The target is a putative phage-associated protein from the bacterium Butyricimonas faecihominis, and the sequence used here may be just one domain of it. The binder is a nanobody of 121 residues.

Target sequence: MKSEAIALANYFVDLAKRDNKPLRQWGLMKRVYITYGFYLALYDKSILDPTVDRVEAWDKGPVITTVQEQFKYYKGDITGKASIGDETPELTDNSVKAVADMVWKRYTGYTDQQLVDLLHREGTPWSLCYRKGANATIPDLYTKTYYLKIVENLRARKANEQ

Starting nanobody: EVQLVESGGGLVQAGGSLRLSCAASGRINSNWDIGWFRQAPGKERTFVARIKLKTGTTYYADSVKGRFTISRDNAKNTVYLQMNSLKPEDTAIYYCAANENKRTYNPEFYWGQGTQVTVSS

Here is the predicted structure of the unmutated complex.
Amino acid sequence: MKSEAIALANYFVDLAKRDNKPLRQWGLMKRVYITYGFYLALYDKSILDPTVDRVEAWDKGPVITTVQEQFKYYKGDITGKASIGDETPELTDNSVKAVADMVWKRYTGYTDQQLVDLLHREGTPWSLCYRKGANATIPDLYTKTYYLKIVENLRARKANEQ
Amino acid sequence: EVQLVESGGGLVQAGGSLRLSCAASGRINSNWDIGWFRQAPGKERTFVARIKLKTGTTYYADSVKGRFTISRDNAKNTVYLQMNSLKPEDTAIYYCAANENKRTYNPEFYWGQGTQVTVSS
Repeated sequence: MKSEAIALANYFVDLAKRDNKPLRQWGLMKRVYITYGFYLALYDKSILDPTVDRVEAWDKGPVITTVQEQFKYYKGDITGKASIGDETPELTDNSVKAVADMVWKRYTGYTDQQLVDLLHREGTPWSLCYRKGANATIPDLYTKTYYLKIVENLRARKANEQ
Repeated sequence: EVQLVESGGGLVQAGGSLRLSCAASGRINSNWDIGWFRQAPGKERTFVARIKLKTGTTYYADSVKGRFTISRDNAKNTVYLQMNSLKPEDTAIYYCAANENKRTYNPEFYWGQGTQVTVSS
């Protein structure tokens, strides 16, 4: 099972550069997590590899640990992609790209704090798992269930508009 | 406690090479990263390279990939930054930095005093 977490993070770095938008650690992390959540809901598949990736509830929201490890030293704007050895991981799966593009568009105007607030709301996977200092695991099922409701609501809204 | 002592800075002509050393002491162990940041005048301190002491895995900023190599002495908490193909843009104070690998957004860094690297054209 191959993790797409770093490739997805790099894809968001590309999108930020394309759109001339600043991207910092929190904003990057939350967009990767949200994409992971939608992909679980839409495809019933994870873009993560549980042998290397962990999804944890930290003080400022959900964290995918492999992404945090790669970008944690950026104190300001992220100015480059992450590499593993000599390779710079890139998305090649069109379904993952499509979900990432939707997430980018849907949340393009959100500040880092607004994304944190969104993911902290009552009933979110983070809110159900968070305990101060615990860095508790957020199970895939919690995230999938939450994003299935969002997808169902979006489909229902679109059907009413037709 | 944690102490970091840098050496090896200096003046070098563009295209040249320089090797920085960082001797780390105190409570640093395999659960720590040691690396390098740099700060040009009027700029924020920025990441250059780091190595995980547990695995030897190395990480580099895009601006230095292929030119800089971070390594360590197998028996010591001494970390080296080999800087090749130096450019005037590499001119900065270079700081050795260490952090314990805790699961937190804001790792606490311990810093050396810095060593000046100046690259003339």

The site on the target includes helical residues such as W26, E69 and Q70, the strand residues E56 and V63, and loops carrying W58 to K60, K72 to K75, and N135. Numbering is sequential along each chain, with no antibody scheme applied.

Every structure and binding outcome here comes from computation, not experiment. Each candidate adds mutations to the best nanobody so far, called the template, and is compared with it.

## Candidate 1: Y59N and F109L

How do Y59N in CDR2 and F109L in CDR3 look for binding? Poor: predicted binding deteriorates. Both replace an aromatic ring with something smaller. Neither the starting nanobody nor this candidate settles into a reliable pose, so contacts cannot explain the difference.

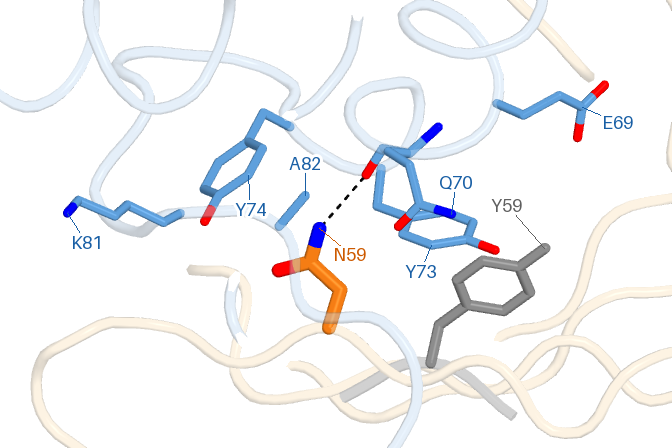
Y59N near target Q70, Y73 and Y74, with the old side chain in gray, the new one in orange and target residues in blue. Only one of the repeated predictions is pictured each time, with dashes for its possible hydrogen bonds; the description keeps to bonds found in a majority of the models.

## Candidate 2: R50F, Y59L and Y105D

Do R50F, Y59L and Y105D compromise recognition of the target? No, predicted recognition improves greatly, and a well-defined pose appears. In CDR2, F50 and L59 both rest against target Y73, with L59 also reaching Q70. In CDR3, D105 nestles among target W26, W58 and K60 and hydrogen-bonds to the backbone of target D59 and K60, while its own backbone bonds to W26.

Nonpolar groups suit a tyrosine ring, and a carboxylate suits backbone NH groups, so either patch may contribute. All three mutations enter the template.

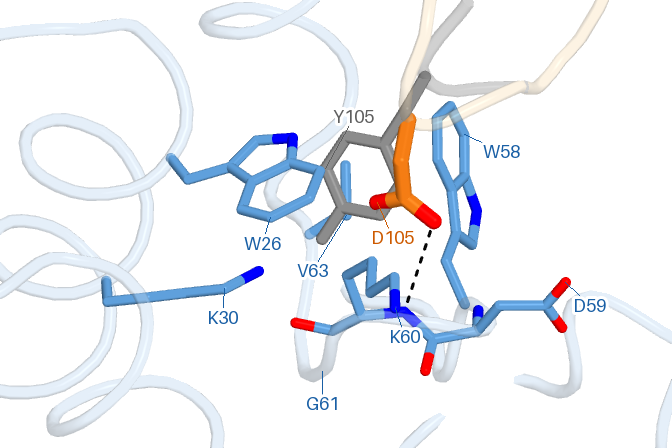
Y105D with target W26, W58, D59 and K60.

## Candidate 3: F50R and N101G

Is complex formation favoured or disfavoured by F50R and N101G? Disfavoured, the model predicts. The restored arginine still lies against target Y73, but puts a charge where a nonpolar ring was. In CDR3, glycine cannot replace N101's hydrogen bond to target K72. Either change could be responsible.

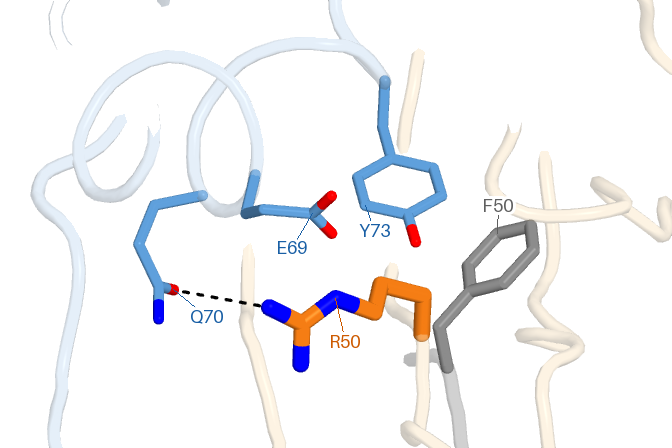
F50R with target E69, Q70 and Y73.

## Candidate 4: R103N and D105V

Do R103N and D105V reduce affinity for the target? Yes, predicted affinity falls sharply. Asparagine at CDR3 position 103 still touches target W58 and N135, but gives up the arginine's salt bridge to E56 and its hydrogen bonds to N135. Valine, with no polar side-chain atoms, loses D105's bonds to the target backbone. Contact alone seems a poor substitute for these polar links.

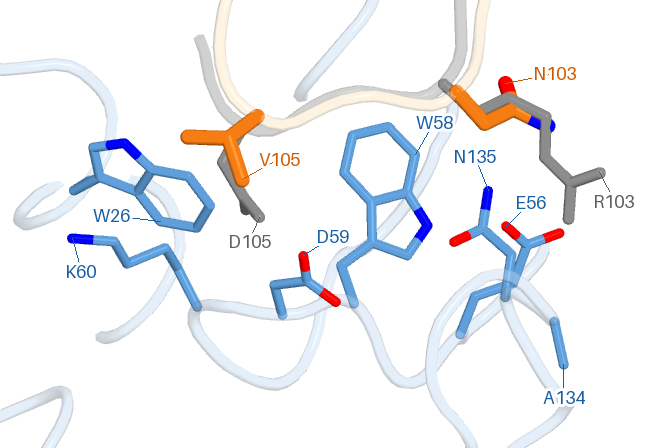
D105V and R103N with target W26, E56, W58, K60 and N135.

## Candidate 5: N101I and F109L

What do N101I and F109L do to binding? They are predicted to weaken it. L109 keeps the phenylalanine's contacts with target Y73 and K75, whereas I101 only grazes K72 and cannot hydrogen-bond to it. Binder D105 also slips away from target W26. The contacts point more toward position 101, though neither mutation is tested alone.

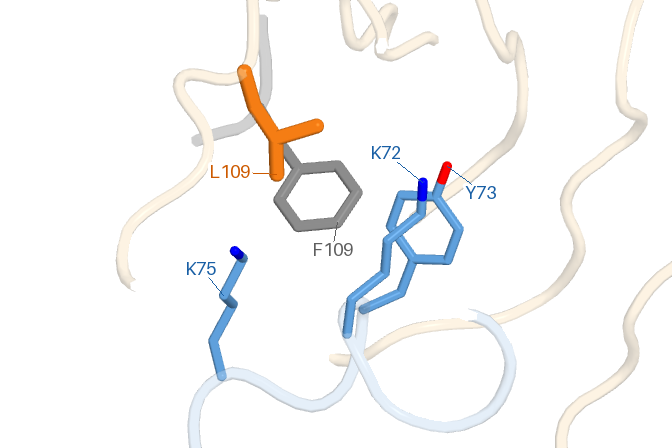
F109L with target K72, Y73 and K75.

## Candidate 6: N99D and T104F

How does the N99D, T104F variant bind compared with the template? More weakly, by prediction. In CDR3, D99 turns a hydrogen bond with target K72 into a salt bridge, while F104, like the threonine, only brushes target W58 and Q68. Elsewhere, binder P107 loses touch with K72, and D105 sits near the like charge of target D59. A new salt bridge does not guarantee a better design.

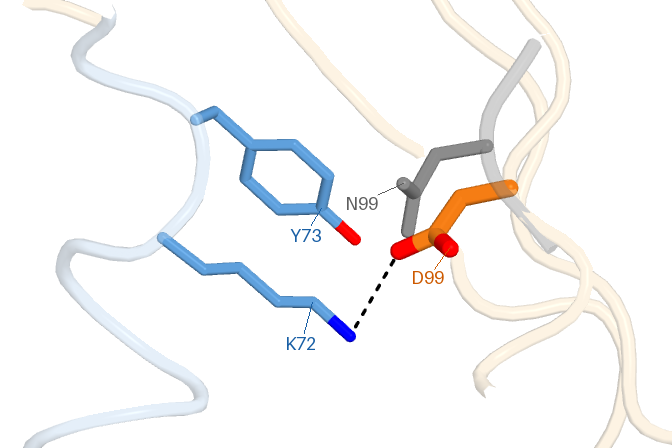
N99D with target K72 and Y73.

## Candidate 7: D33E, T104S and D105T

How do D33E, T104S and D105T look for binding? Very poor: modelled binding deteriorates badly. E33 in CDR1 preserves the aspartate's salt bridge to target K72 and hydrogen bond to Y73, and S104 stays marginal. T105, however, keeps only a contact with target W26. Losing the bonds to the target backbone is the likeliest cause.

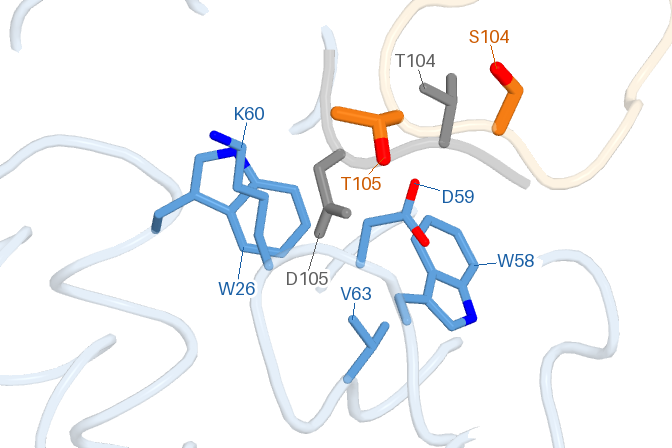
D105T and T104S with target W26, W58, D59 and K60.

## Candidate 8: N101E and P107F

Do N101E and P107F compromise recognition? Yes, severely, according to the model. E101 gains a salt bridge to target K72 but brings its charge close to target E69. F107 keeps the proline's contact with K72 and adds a backbone hydrogen bond to K75. Meanwhile, binder N99 loses its bond to K72, and D105 loses W26. Repulsion or added bulk may be displacing CDR3.

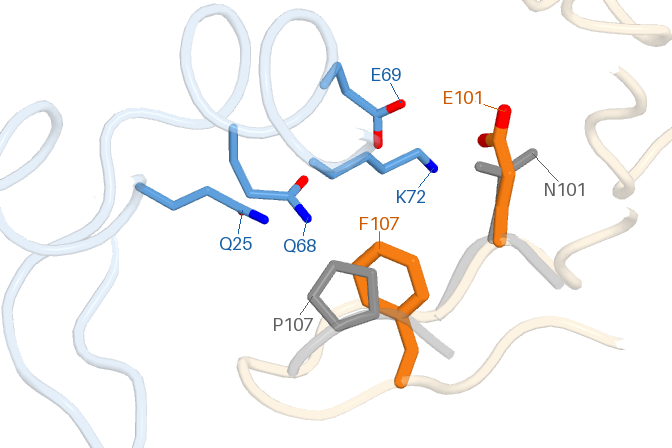
P107F and N101E with target Q25, Q68, E69 and K72.

## Candidate 9: D33L and F50Y

Is complex formation favoured or disfavoured by D33L and F50Y? Strongly disfavoured in the prediction, with no dependable pose left. Leucine cannot reproduce D33's polar links to target K72 and Y73, and tyrosine adds a hydroxyl to the ring that met Y73. Without a pose, these remain possible explanations only.

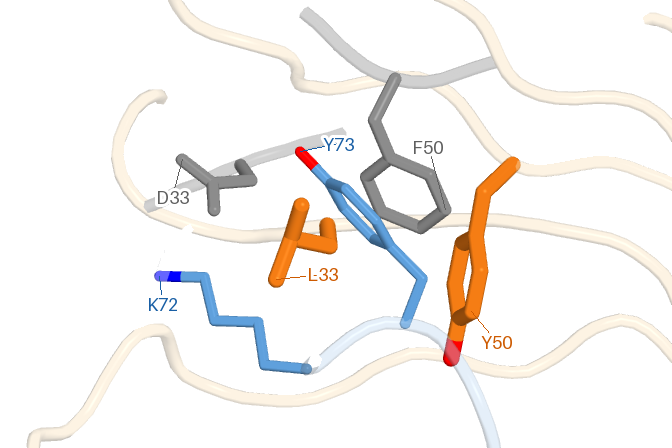
D33L and F50Y with target K72 and Y73.

## Candidate 10: F50L and D105S

Do F50L and D105S reduce affinity? Yes, a steep drop is predicted, and the nanobody can no longer be placed with confidence. Leucine removes the ring beside target Y73, and serine is shorter than the aspartate that reached the backbone of target D59 and K60. Disturbing both patches at once may be too much.

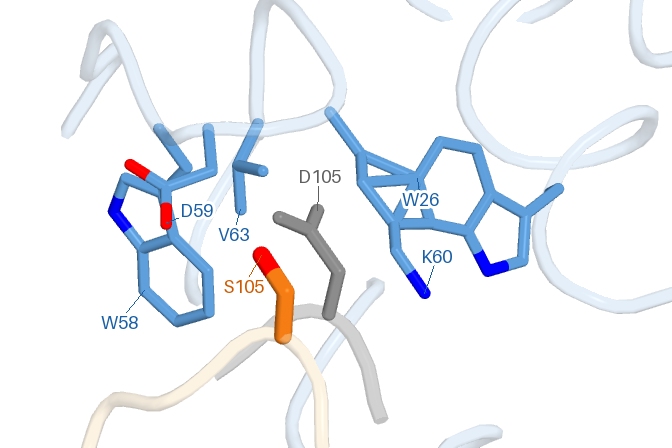
D105S with target W26, W58, D59 and K60.

## Candidate 11: D105Y and N106I

What do D105Y and N106I do to binding? They weaken it in the model. The restored tyrosine spreads out to target M29 and V63 and hydrogen-bonds to K30 and the backbone of G61 and P62. I106 leans on target W26, which the asparagine hardly met. Yet D105's own hydrogen bonds are gone, as is binder N99's bond to target K72. The broader footprint apparently fails to compensate.

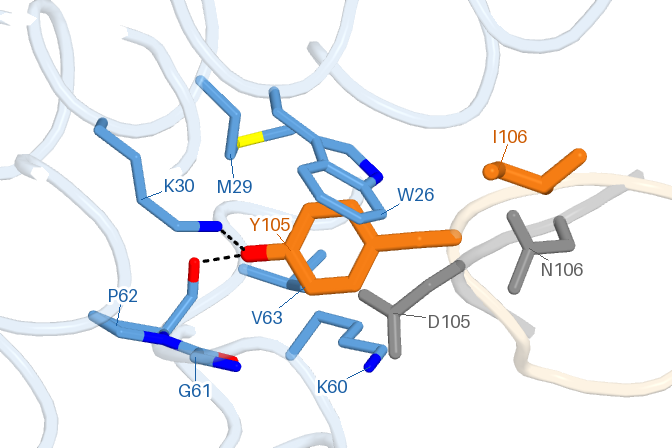
D105Y and N106I with target W26, M29, K30, G61 and P62.

## Candidate 12: F50D and F109S

How does the F50D, F109S variant bind compared with the template? Far more weakly, by prediction, and its pose becomes uncertain. Both phenylalanines lay against target Y73, and F109 also met K75. Small polar replacements probably leave the tyrosine without its nonpolar surroundings.

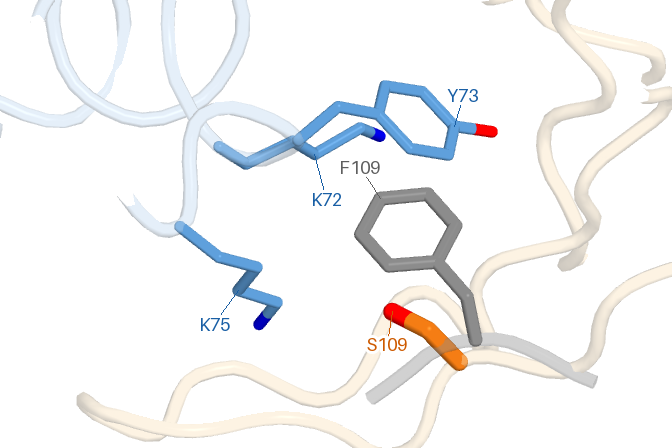
F109S with target K72, Y73 and K75.

## Candidate 13: D33E, F50L and L59W

How do D33E, F50L and L59W look for binding? Very poor: predicted binding falls a long way. E33 keeps the links to target K72 and Y73, and L50 still touches Y73. W59 hydrogen-bonds to target Q70 and reaches S83 but leaves Y73, as does the binder's framework residue F47. The fit around that tyrosine seems sensitive to side-chain shape.

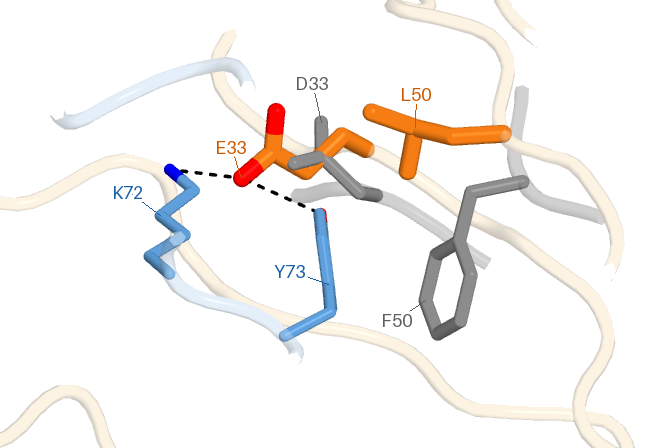
D33E and F50L with target K72 and Y73.

## Candidate 14: N99D and P107V

Do N99D and P107V compromise recognition? No, predicted recognition improves. D99 again forms a salt bridge to target K72, and now also touches and hydrogen-bonds to Y73, while binder K52 gives up its bond to that residue. V107 extends the proline's contact with K72 to include Y73.

N99D fared worse alongside T104F, so the accompanying mutation matters; valine may help the loop settle around the two target residues. Both mutations join the template.

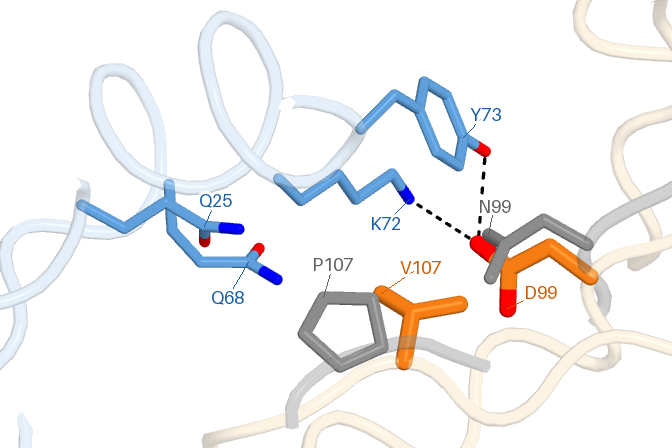
P107V and N99D with target Q25, Q68, K72 and Y73.

## Candidate 15: N106D and F109L

Is complex formation favoured or disfavoured by N106D and F109L? Favoured, the model predicts. D106 rests on target W26, which the asparagine only skimmed. L109 keeps the contact with Y73, and binder V107 gains a backbone hydrogen bond to target K75. F109L also appeared in two poorer candidates, so leucine looks acceptable here without clearly being the source of the gain. Both mutations are carried forward.

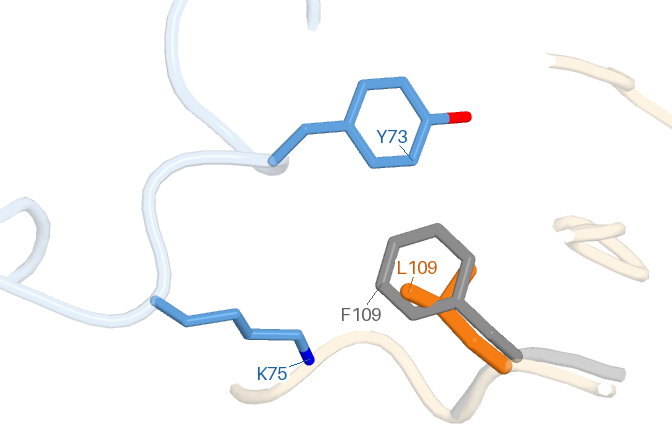
F109L with target Y73 and K75.

## Candidate 16: D33N and R103S

Do D33N and R103S reduce affinity? No, predicted affinity stays about level, and the template is kept. N33 retains the hydrogen bond to target Y73, and S103 still touches W58. The salt bridges to target K72 and E56 disappear, but so do the like-charge encounters with E69 and R54, and binder D106 gains a hydrogen bond to W26. These effects may cancel. The result also suggests that D105V was the costlier change in candidate 4.

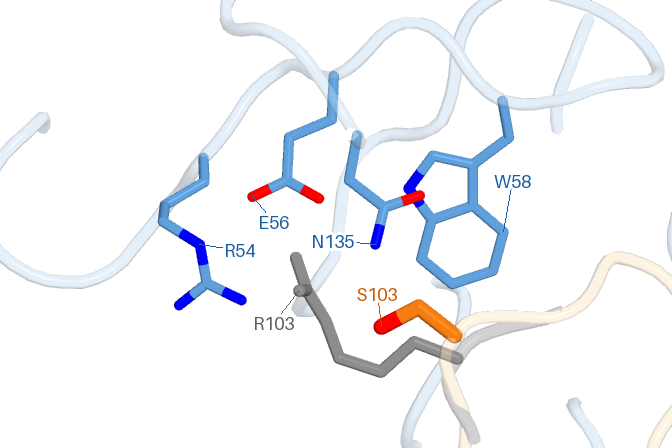
R103S with target R54, E56, W58 and N135.

## Candidate 17: D105E and L109Q

What do D105E and L109Q do to binding? They weaken it greatly in the prediction. The longer E105 reaches target K30 for a salt bridge and still bonds to the backbone of K60, but loses the hydrogen bonds to D59 and W26. Polar Q109 leaves target Y73 for K75. Keeping the charge at 105 may not be enough, although the loss at Y73 could matter as much.

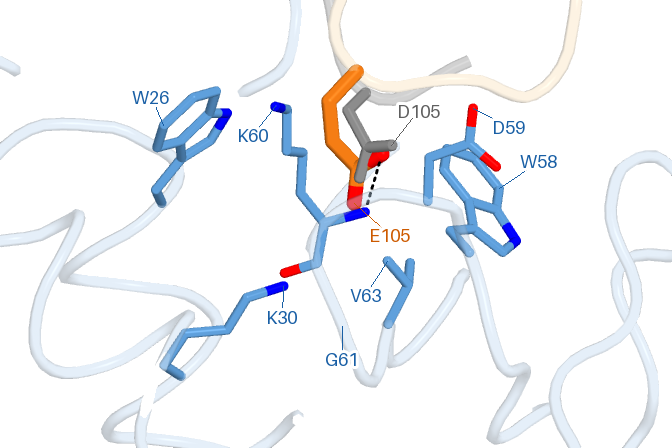
D105E with target W26, K30, W58, D59 and K60.

## What the target wants

The best design is candidate 15, carrying R50F, Y59L, N99D, Y105D, N106D, P107V and F109L. It has a confidently modelled interface and is predicted to bind far better than the start.

Final sequence: EVQLVESGGGLVQAGGSLRLSCAASGRINSNWDIGWFRQAPGKERTFVAFIKLKTGTTLYADSVKGRFTISRDNAKNTVYLQMNSLKPEDTAIYYCAADENKRTDDVELYWGQGTQVTVSS

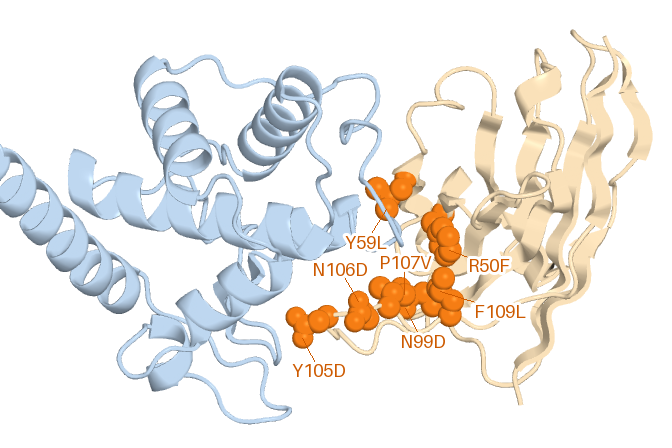
The whole final complex, with the target in pale blue, the binder in pale orange and side chains that differ from the start as orange spheres.

The predictions favour a nonpolar cradle for target Y73, built from binder F50, L59, V107 and L109 (or F109) together with framework F37 and F47. Beside it, they favour short polar side chains for target K72 and Y73: aspartate at 99, asparagine at 101, and aspartate or asparagine at 33.

At the second patch, around target W26, W58, D59 and K60, they favour aspartate at binder position 105, apparently for its reach to the target backbone, with D106 against W26. Binder R103 pairs with target E56 but appears replaceable, and position 104 makes little contact.

The predictions argue against replacing D105, F50 or N101, placing polar residues at 109, removing polarity at 33, or putting bulky rings at 59, 104 or 107. Because mutations always come in groups, each of these preferences is an inference. Extra salt bridges or a wider footprint seem to offer little when they cost the existing fit at either patch.